The starting design is a 67-residue, three-helix minibinder modelled against MobC, a plasmid mobilization relaxosome protein from Mucilaginibacter celer.

Target sequence: MQRGIRPLDPRSTLNLMARPTKESANLRTKTMRIRVTAEEEKQILLNARLGRFKSASEYLRHLGLGNRVKPFALNVDPELLIRIKGELGKIGSNVNQIARAYNRRAEGKITSVTDDDISNAMHSIDTMTRYLLKVLGYGD

Starting design: EEEEEESEEEVKKKIARMLISRMYNKMKKPQKKHPTERAKQDLKILKSIAESGDLNLLYKFAVALVA

Predicted complex (target, then binder):
């Protein structure tokens, strides 16, 4: 009868012989880190969104595995794109008017900037917010 | 001493931060149904744009949403 030092635990031997499942073999258990500047992060996030990736990690992994970003077929409403571009133009104009009036006040000059200029900028950003909420599927 | 005044471009960025933050705060509020993972990612991107105050990035983001 062989009675040397026994294996500590026969159940441990059984665990070592257990096969991983397919789900276990497909798990992503490794992490890779990259350092990016703030500008690089913004560009990577936007590029991932344009490519319809769920995350920057998915996007970077996709590219790192040698895969291309496939062209996305657009089913976008062209009228919505025109409306978004129009509201951004209004926001830009209002921002310019408010900034110019603010600097003229700081120089002691008389300015015609009114609460209407501020209200118009707020209205334009609120309008664009409704459009983006629509696209994200949050509202009606 | 004499040049503590903000440039017009710095003032524009402050105003843009305020406006884009207003958009972000409205969009992050709880909505009707469960937000998708895509919607959560879009809010994360919008938060970053709001912090930058960059209206050009806001335009690119909006195009990405509708394209």
């Amino acid at each position: 009868m062989q009675r040397g030092i026994r294996p500590l635990d026969p159940r441990s031997t059984l665990n070592l012989m257990a096969r991983p499942t397919k789900e276990s073999a497909n798990l992503r258990t490794k992490t890779m880190r990259i350092r990016v500047t703030a500008e690089e992060e913004k560009q990577i996030l936007l590029n991932a969104r344009l490519g319809r990736f769920k995350s920057a990690s998915e996007y970077l992994r996709h590219l790192g595995l040698g895969n291309r970003v496939k062209p996305f077929a657009l089913n976008v409403d062209p009228e919505l794109l025109i409306r978004i571009k129009g509201e951004l133009g209004k926001i830009g104009s209002n921002v310019n008017q408010i900034a110019r009036a603010y600097n003229r006040r700081a120089e002691g000059k008389i300015t015609s900037v009114t609460d209407d200029d501020i209200s118009n900028a707020m209205h334009s950003i609120d309008t664009m917010t409704r459009y983006l909420l629509k696209v994200l599927g949050y509202g009606d | 001493e004499e040049e503590e005044e903000e440039s017009e471009e710095e003032v524009k960025k402050k105003i843009a931060r305020m406006l884009i933050s207003r958009m972000y705060n409205k969009m992050k509020k709880p909505q009707k149904k469960h937000p998708t993972e895509r919607a959560k990612q879009d809010l994360k991107i919008l938060k970053s744009i709001a912090e930058s105050g960059d209206l050009n990035l806001l335009y690119k983001f909006a195009v990405a949403l509708v394209a």

The binder's first helix lies along the target from Val95 to Leu133, and the loop after it reaches target Tyr138. The second helix meets target Leu45 and Arg49, while the third sits among nonpolar target residues including Leu46, Ile84 and Leu88.

All structures and binding changes here are computed predictions, not measurements. Each design mutates the incumbent, the best design so far.

## Design 1

Problem: Identify the impact of phenylalanine in place of Met27 on binding strength.

Solution: Predicted binding strength is essentially unaffected. The ring keeps methionine's contacts with target Thr129, Leu132 and Leu133 and also reaches Leu136 and Tyr138. This largely nonpolar patch seems to accept either side chain without rewarding the extra reach. The starting design remains the incumbent.

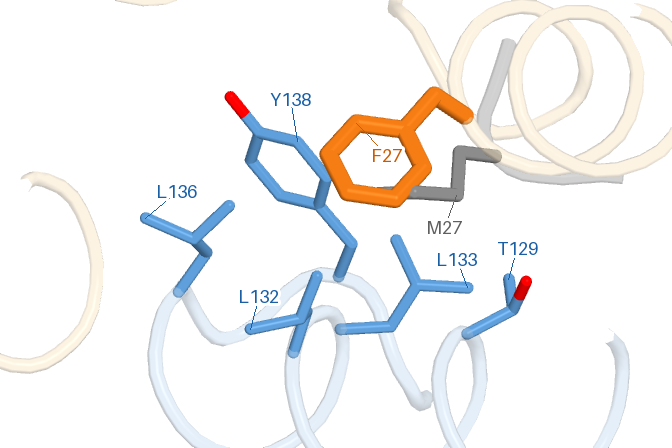
Phenylalanine (orange) in place of Met27 (gray), with target Thr129, Leu132, Leu133, Leu136 and Tyr138 (blue). Only one of the repeated predictions is pictured each time, with dashes for its possible hydrogen bonds; the text follows the consensus of the predictions, so the two can differ.

## Design 2

Problem: Suppose isoleucine were introduced in place of Val11. What would happen to binding?

Solution: It would probably weaken sharply. Valine rests against target Ala99 and Tyr102, whereas the variant cannot be placed reliably on the target. There may be no room for an extra carbon, though no contacts are available to confirm this. Val11 stays.

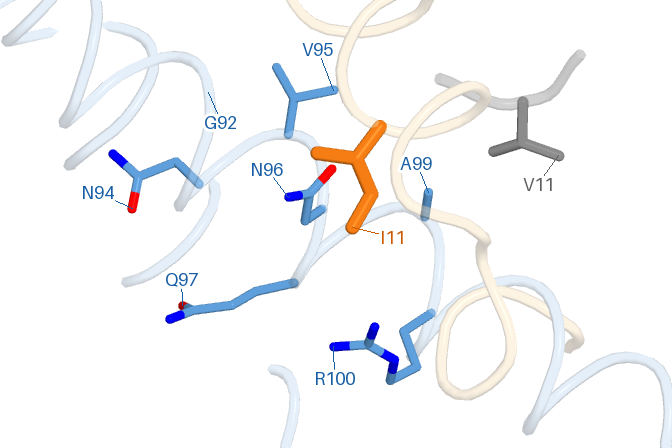
Isoleucine in place of Val11, overlaid on the incumbent's pose near target Val95, Asn96 and Ala99.

## Design 3

Problem: With isoleucine in place of both Glu6 and Val11, aspartate in place of Tyr59 and tryptophan in place of Lys60, is binding left intact?

Solution: No, predicted binding is severely impaired. None of the new residues holds a consistent contact, so Val11's hold on target Ala99 and Tyr102 is gone, as is Tyr59's on target Lys85 and Leu88. Glu6 and Lys60 only graze the target to begin with. Ile11 is harmful alone and could account for the loss. The incumbent stands.

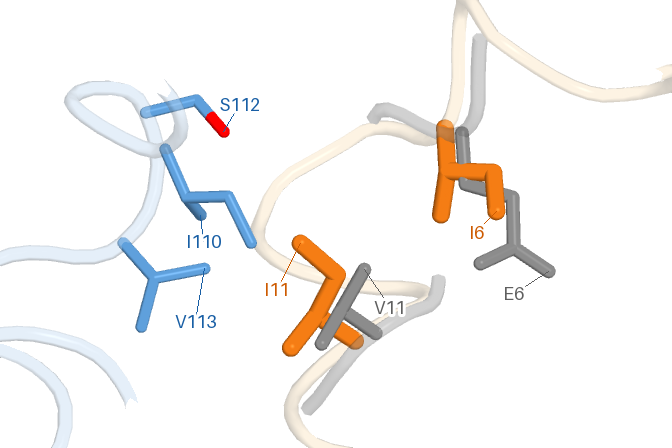
Isoleucines in place of Glu6 and Val11, with the old binder overlaid on the new pose near target Ile110, Ser112 and Val113.

## Design 4

Problem: If the binder had glutamine in place of Glu8, aspartate in place of Pro35, leucine in place of Ala39 and isoleucine in place of Leu58, would binding suffer?

Solution: Yes, predicted binding suffers badly, and no dependable pose emerges. In the incumbent, Glu8 is peripheral, Pro35 and Ala39 touch target Tyr138, and Leu58 meets target Leu88 and Met128. Reshaping either patch could be costly, but the effects cannot be separated. The set is dropped.

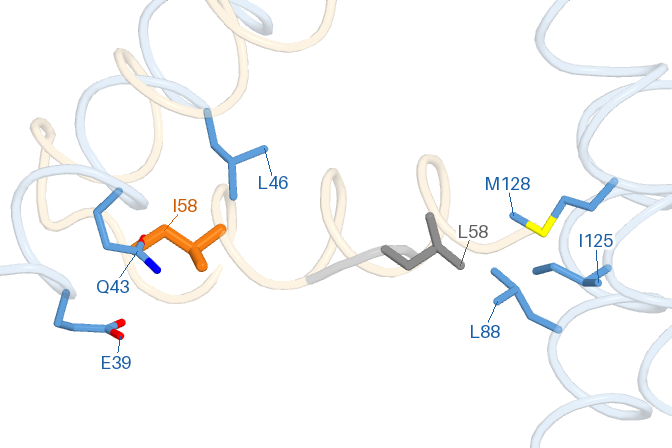
Isoleucine in place of Leu58, overlaid on the incumbent's pose near target Leu88, Ile125 and Met128.

## Design 5

Problem: Tell me whether affinity rises or falls with asparagine in place of Ser21, leucine in place of Arg38, aspartate in place of Leu57 and serine in place of Ala62.

Solution: Predicted affinity rises. Where Leu57 simply leans on target Lys42, aspartate forms a salt bridge with it, hydrogen-bonds to target Gln43 and touches Leu46, despite the like charge of target Glu39 nearby. Binder Ser48, Ile49 and Ser52 also engage that lysine.

Replacing Arg38 removes a positive charge beside target Arg49, although the leucine makes no lasting contact. Ser62 settles against target Ile84, which alanine only brushes, and position 21 stays off the interface. Better charge matching is a plausible explanation, but no mutation is isolated. All four carry forward into the new incumbent.

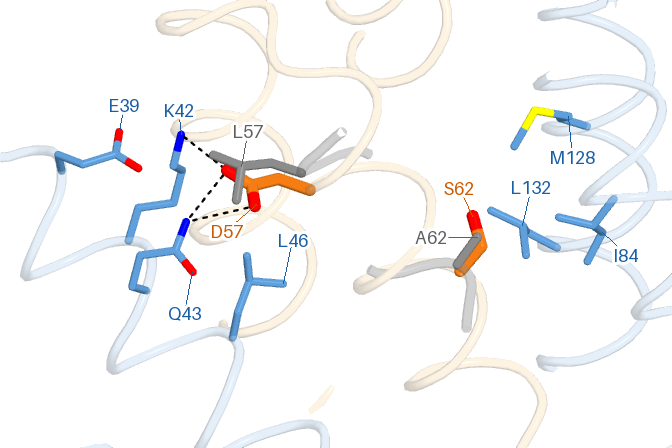
Aspartate in place of Leu57 and serine in place of Ala62, with target Glu39, Lys42, Gln43, Leu46 and Ile84.

## Design 6

Problem: Identify the impact of arginine in place of Lys44.

Solution: Predicted binding strength is about the same. Both side chains lie against target Leu45, and arginine adds a salt bridge with target Glu41. Solvent-exposed charge pairs often contribute little, which may apply here. Lys44 stays.

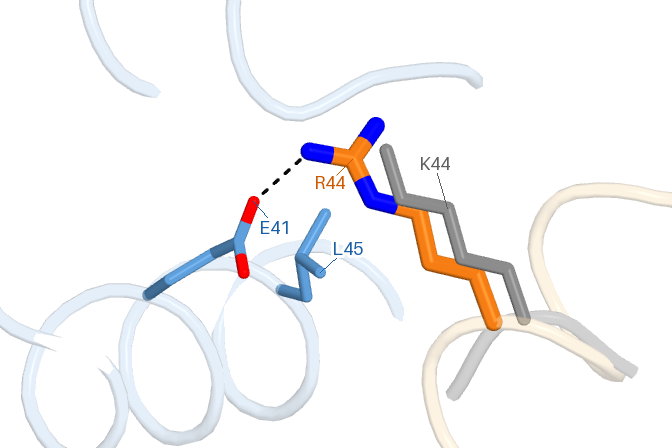
Arginine in place of Lys44, with target Glu41 and Leu45.

## Design 7

Problem: Suppose glutamate were introduced in place of Lys12. What would happen to binding?

Solution: Probably little change at all. Like lysine, glutamate lies across target Val95, Asn96 and Ala99 and hydrogen-bonds to Asn96. An amide can donate or accept hydrogen bonds, which may explain why either charge serves. The incumbent keeps Lys12.

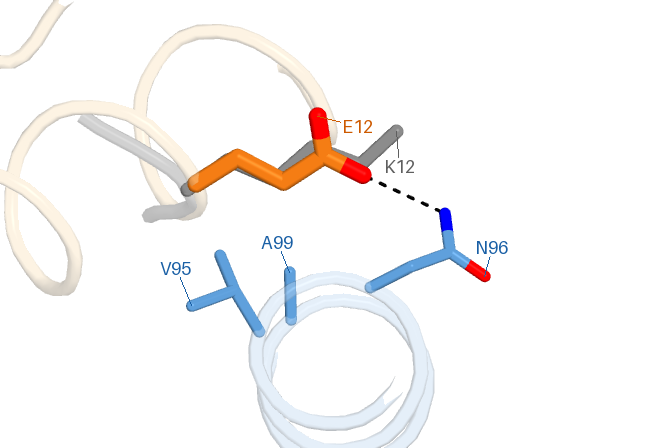
Glutamate in place of Lys12, with target Val95, Asn96 and Ala99.

## Design 8

Problem: Does the combination of histidine in place of Met27, aspartate in place of Gln31, methionine in place of Leu55 and threonine in place of Leu58 leave binding intact?

Solution: No, it greatly impairs predicted binding, leaving the pose uncertain. In the incumbent these positions touch target Leu133, Tyr138, Ile91, and Leu88 with Met128, respectively. Histidine, aspartate and threonine plausibly make this greasy surface a poorer match, though none can be singled out. Nothing carries forward.

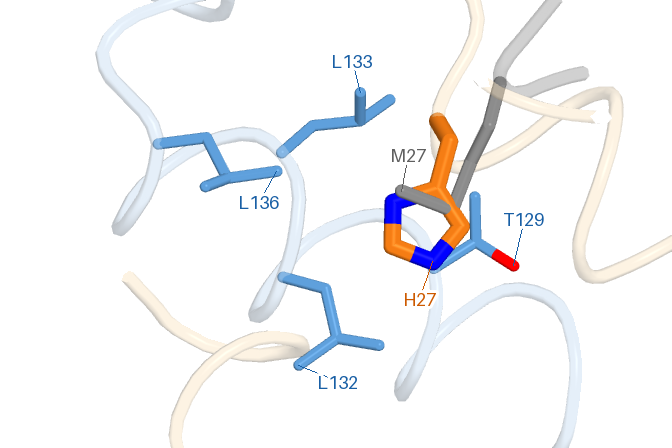
Histidine in place of Met27, overlaid on the incumbent's pose near target Thr129, Leu132, Leu133 and Leu136.

## Design 9

Problem: If the binder had isoleucine in place of Val11, leucine in place of Ala39, valine in place of Ser48 and lysine in place of Tyr59, would binding suffer?

Solution: Yes, it is expected to suffer heavily, and no trustworthy complex emerges. Ile11 may again be enough. Lysine also brings a positive charge to where Tyr59 meets target Lys85, while the original Ala39 and Ser48 touch target Tyr138 and Lys42, respectively. The incumbent holds.

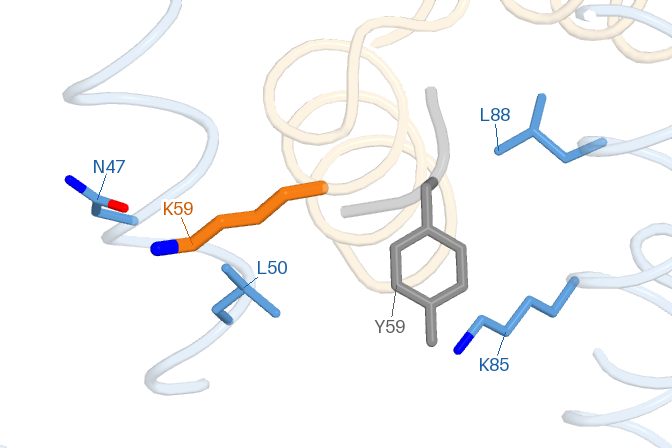
Lysine in place of Tyr59, overlaid on the incumbent's pose near target Lys85 and Leu88.

## Design 10

Problem: Tell me whether affinity rises or falls with isoleucine in place of Lys12, phenylalanine in place of Leu19 and asparagine in place of both Gln31 and Asp57.

Solution: Predicted affinity falls steeply, and the binder's placement is unresolved. Isoleucine cannot make Lys12's side-chain hydrogen bond to target Asn96, and asparagine cannot make Asp57's salt bridge to target Lys42. Phenylalanine may crowd target Ala121, Met122 and Ile125, and Asn31 may fall short of target Tyr138. Any of these could contribute, and none is kept.

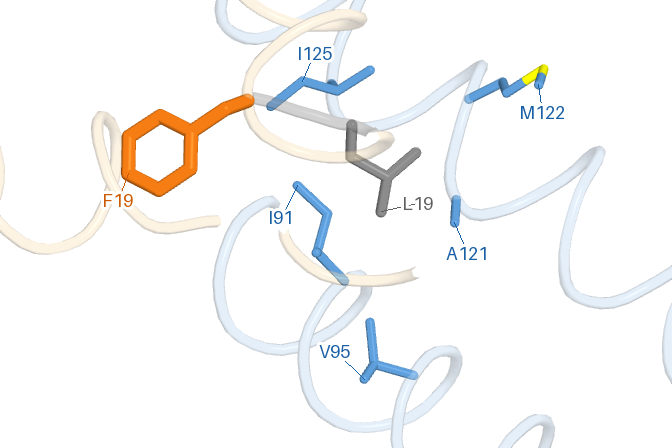
Phenylalanine in place of Leu19, overlaid on the incumbent's pose near target Ala121, Met122 and Ile125.

## Design 11

Problem: Identify the impact of proline in place of Glu37.

Solution: Predicted binding strength increases. Glutamate has no stable partner on the target, and proline only skims target Tyr138. Elsewhere, binder Val63 gains target Leu81, while binder residues 65 to 67 lose contacts with target Leu132, Val76 and Arg52. These shifts do not explain the gain, but proline may stiffen the loop in a useful shape. This design becomes the incumbent.

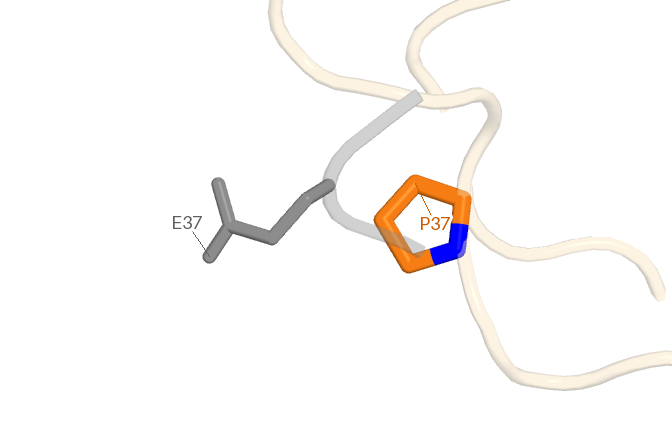
Proline in place of Glu37, with the old binder overlaid on the new pose and no target residue near enough to draw.

## Design 12

Problem: Suppose arginine were introduced in place of Lys44 in this incumbent. What would happen to binding?

Solution: Probably very little. Lysine now already pairs with target Glu41 and touches target Leu45, and arginine does the same. The two appear interchangeable, and Lys44 remains.

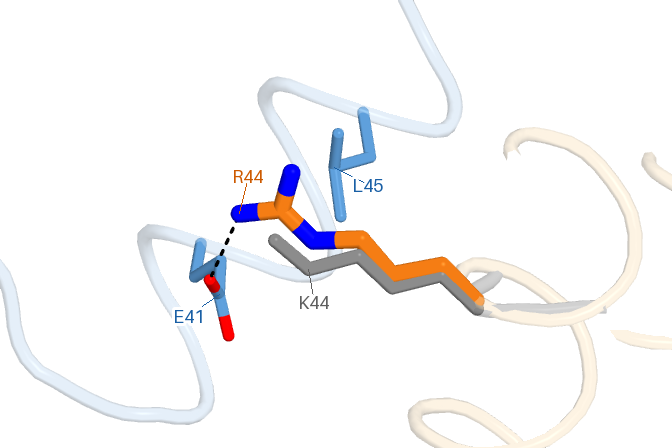
Arginine in place of Lys44, beside target Glu41 and Leu45.

## Design 13

Problem: With aspartate in place of Glu5, glutamine in place of Leu19 and asparagine in place of both Tyr59 and Phe61, is binding left intact?

Solution: No, predicted binding drops drastically, with no credible pose. Glu5 lies off the interface, but Leu19 covers target Ala121, Met122 and Ile125, Tyr59 covers target Ile84, Lys85 and Leu88, and Phe61 meets target Leu46. Polar amides probably substitute poorly for these hydrophobic groups, though their individual costs are unknown. The incumbent is unchanged.

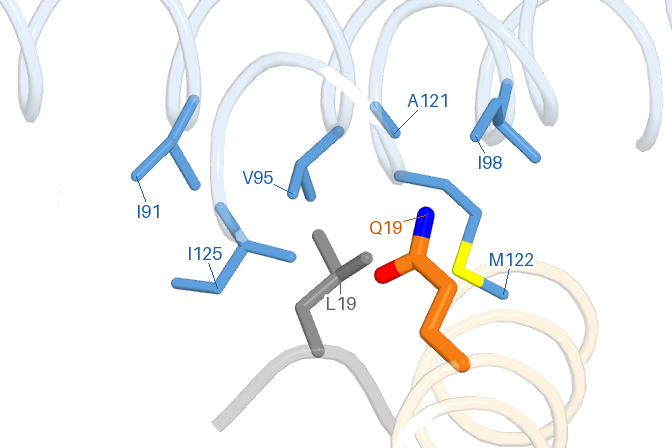
Glutamine in place of Leu19, overlaid on the incumbent's pose near target Ala121, Met122 and Ile125.

## Design 14

Problem: If lysine were put in place of His34, would binding suffer?

Solution: Yes, predicted binding suffers greatly. Histidine hydrogen-bonds to the backbone of target Gly137 and rests against target Tyr138, whereas lysine merely touches Gly137. Despite some new contacts elsewhere, binder Leu19 loses target Ala121 and Met122, and binder Arg22 also loses Met122. The histidine may anchor the loop and thereby help seat the first helix. His34 stays.

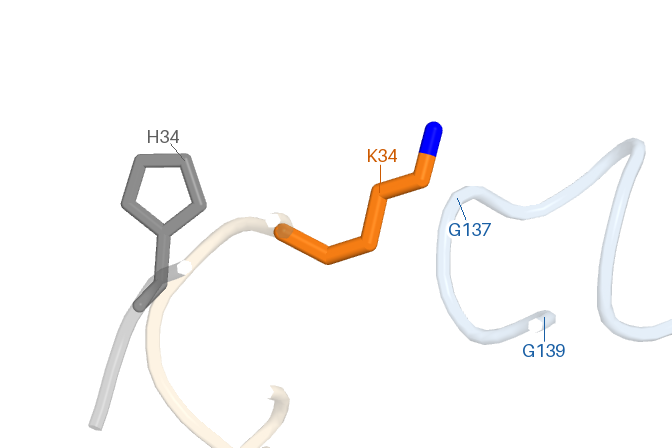
Lysine in place of His34, with the old binder overlaid on the new pose near target Gly137 and Gly139.

## Design 15

Problem: Tell me whether the variant with methionine in place of Leu58 gains or loses affinity.

Solution: It loses predicted affinity. Both residues touch target Leu88, so the local contacts do not explain why. The first helix, however, gives up contacts with target Ala121 and Met122 while adding others at Leu133 and Tyr138. Leucine's shape may seat the helices better than flexible methionine does. Leu58 is retained.

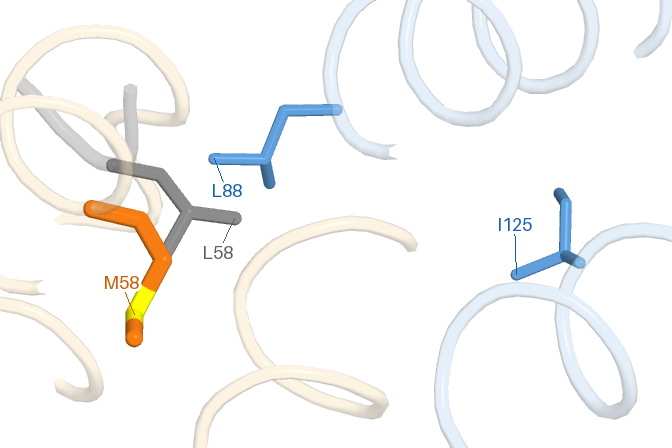
Methionine in place of Leu58, with target Leu88 and Ile125.

## Design 16

Problem: Identify the impact of leucine in place of Met23, threonine in place of Lys33, asparagine in place of Gln41 and isoleucine in place of Asp57.

Solution: Predicted binding strength decreases sharply. The binder shifts, and Leu23 keeps none of methionine's contacts with target Ile125, Met128, Thr129 and Leu132. Ile57 still touches target Leu46 but loses the bonds to Lys42 and Gln43, and binder Ser48 and Ile49 also leave that lysine. Positions 33 and 41 have little contact either way, so 23 and 57 are the likelier causes. The incumbent stands.

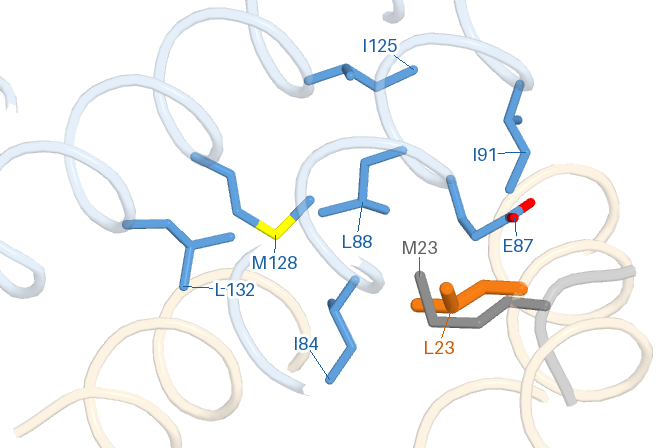
Leucine in place of Met23, with target Ile125, Met128 and Leu132.

## What this target wants

The best design overall is Design 11, which carries Asn21, Pro37, Leu38, Asp57 and Ser62 and is predicted to bind better than the start, with a confidently modelled interface.

Final design: EEEEEESEEEVKKKIARMLINRMYNKMKKPQKKHPTPLAKQDLKILKSIAESGDLNDLYKFSVALVA

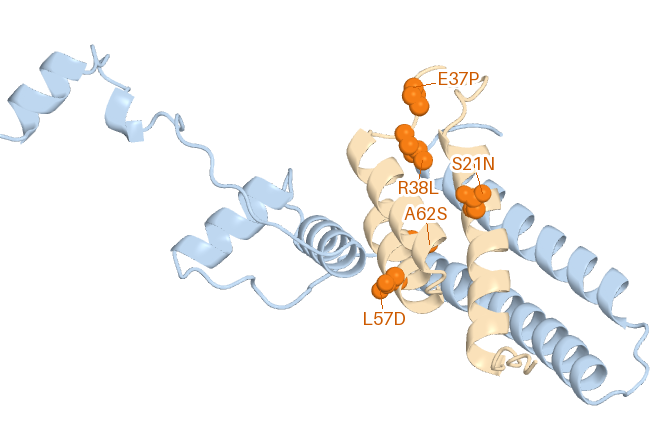
The final complex, with the target pale blue, the binder pale orange and side chains that differ from the start as orange spheres.

The predictions favor a close-fitting hydrophobic face. On the binder's first helix, that means valine at 11, with Ile15, Leu19 and Met23 along the target helices and methionine or phenylalanine at 27. On the third, it means leucine at 58, with Leu55, Tyr59, Phe61, Leu65 and Val66 covering nonpolar target surface. Only positions 11, 27 and 58 among these are tested singly.

In the loop, the predictions favor histidine at 34, beside target Gly137 and Tyr138, and proline at 37. They also favor matched charges: aspartate at 57 facing target Lys42 and a neutral residue at 38 near target Arg49, although these are supported only as part of a group. Binder Arg22 and Lys26 pair with target Asp126, and binder Asp42 with target Arg49. Position 12 accepts lysine or glutamate, and 44 accepts lysine or arginine.

The predictions argue against isoleucine at 11, lysine at 34 and methionine at 58 and, less conclusively, against making the hydrophobic face polar or removing the charge at 57.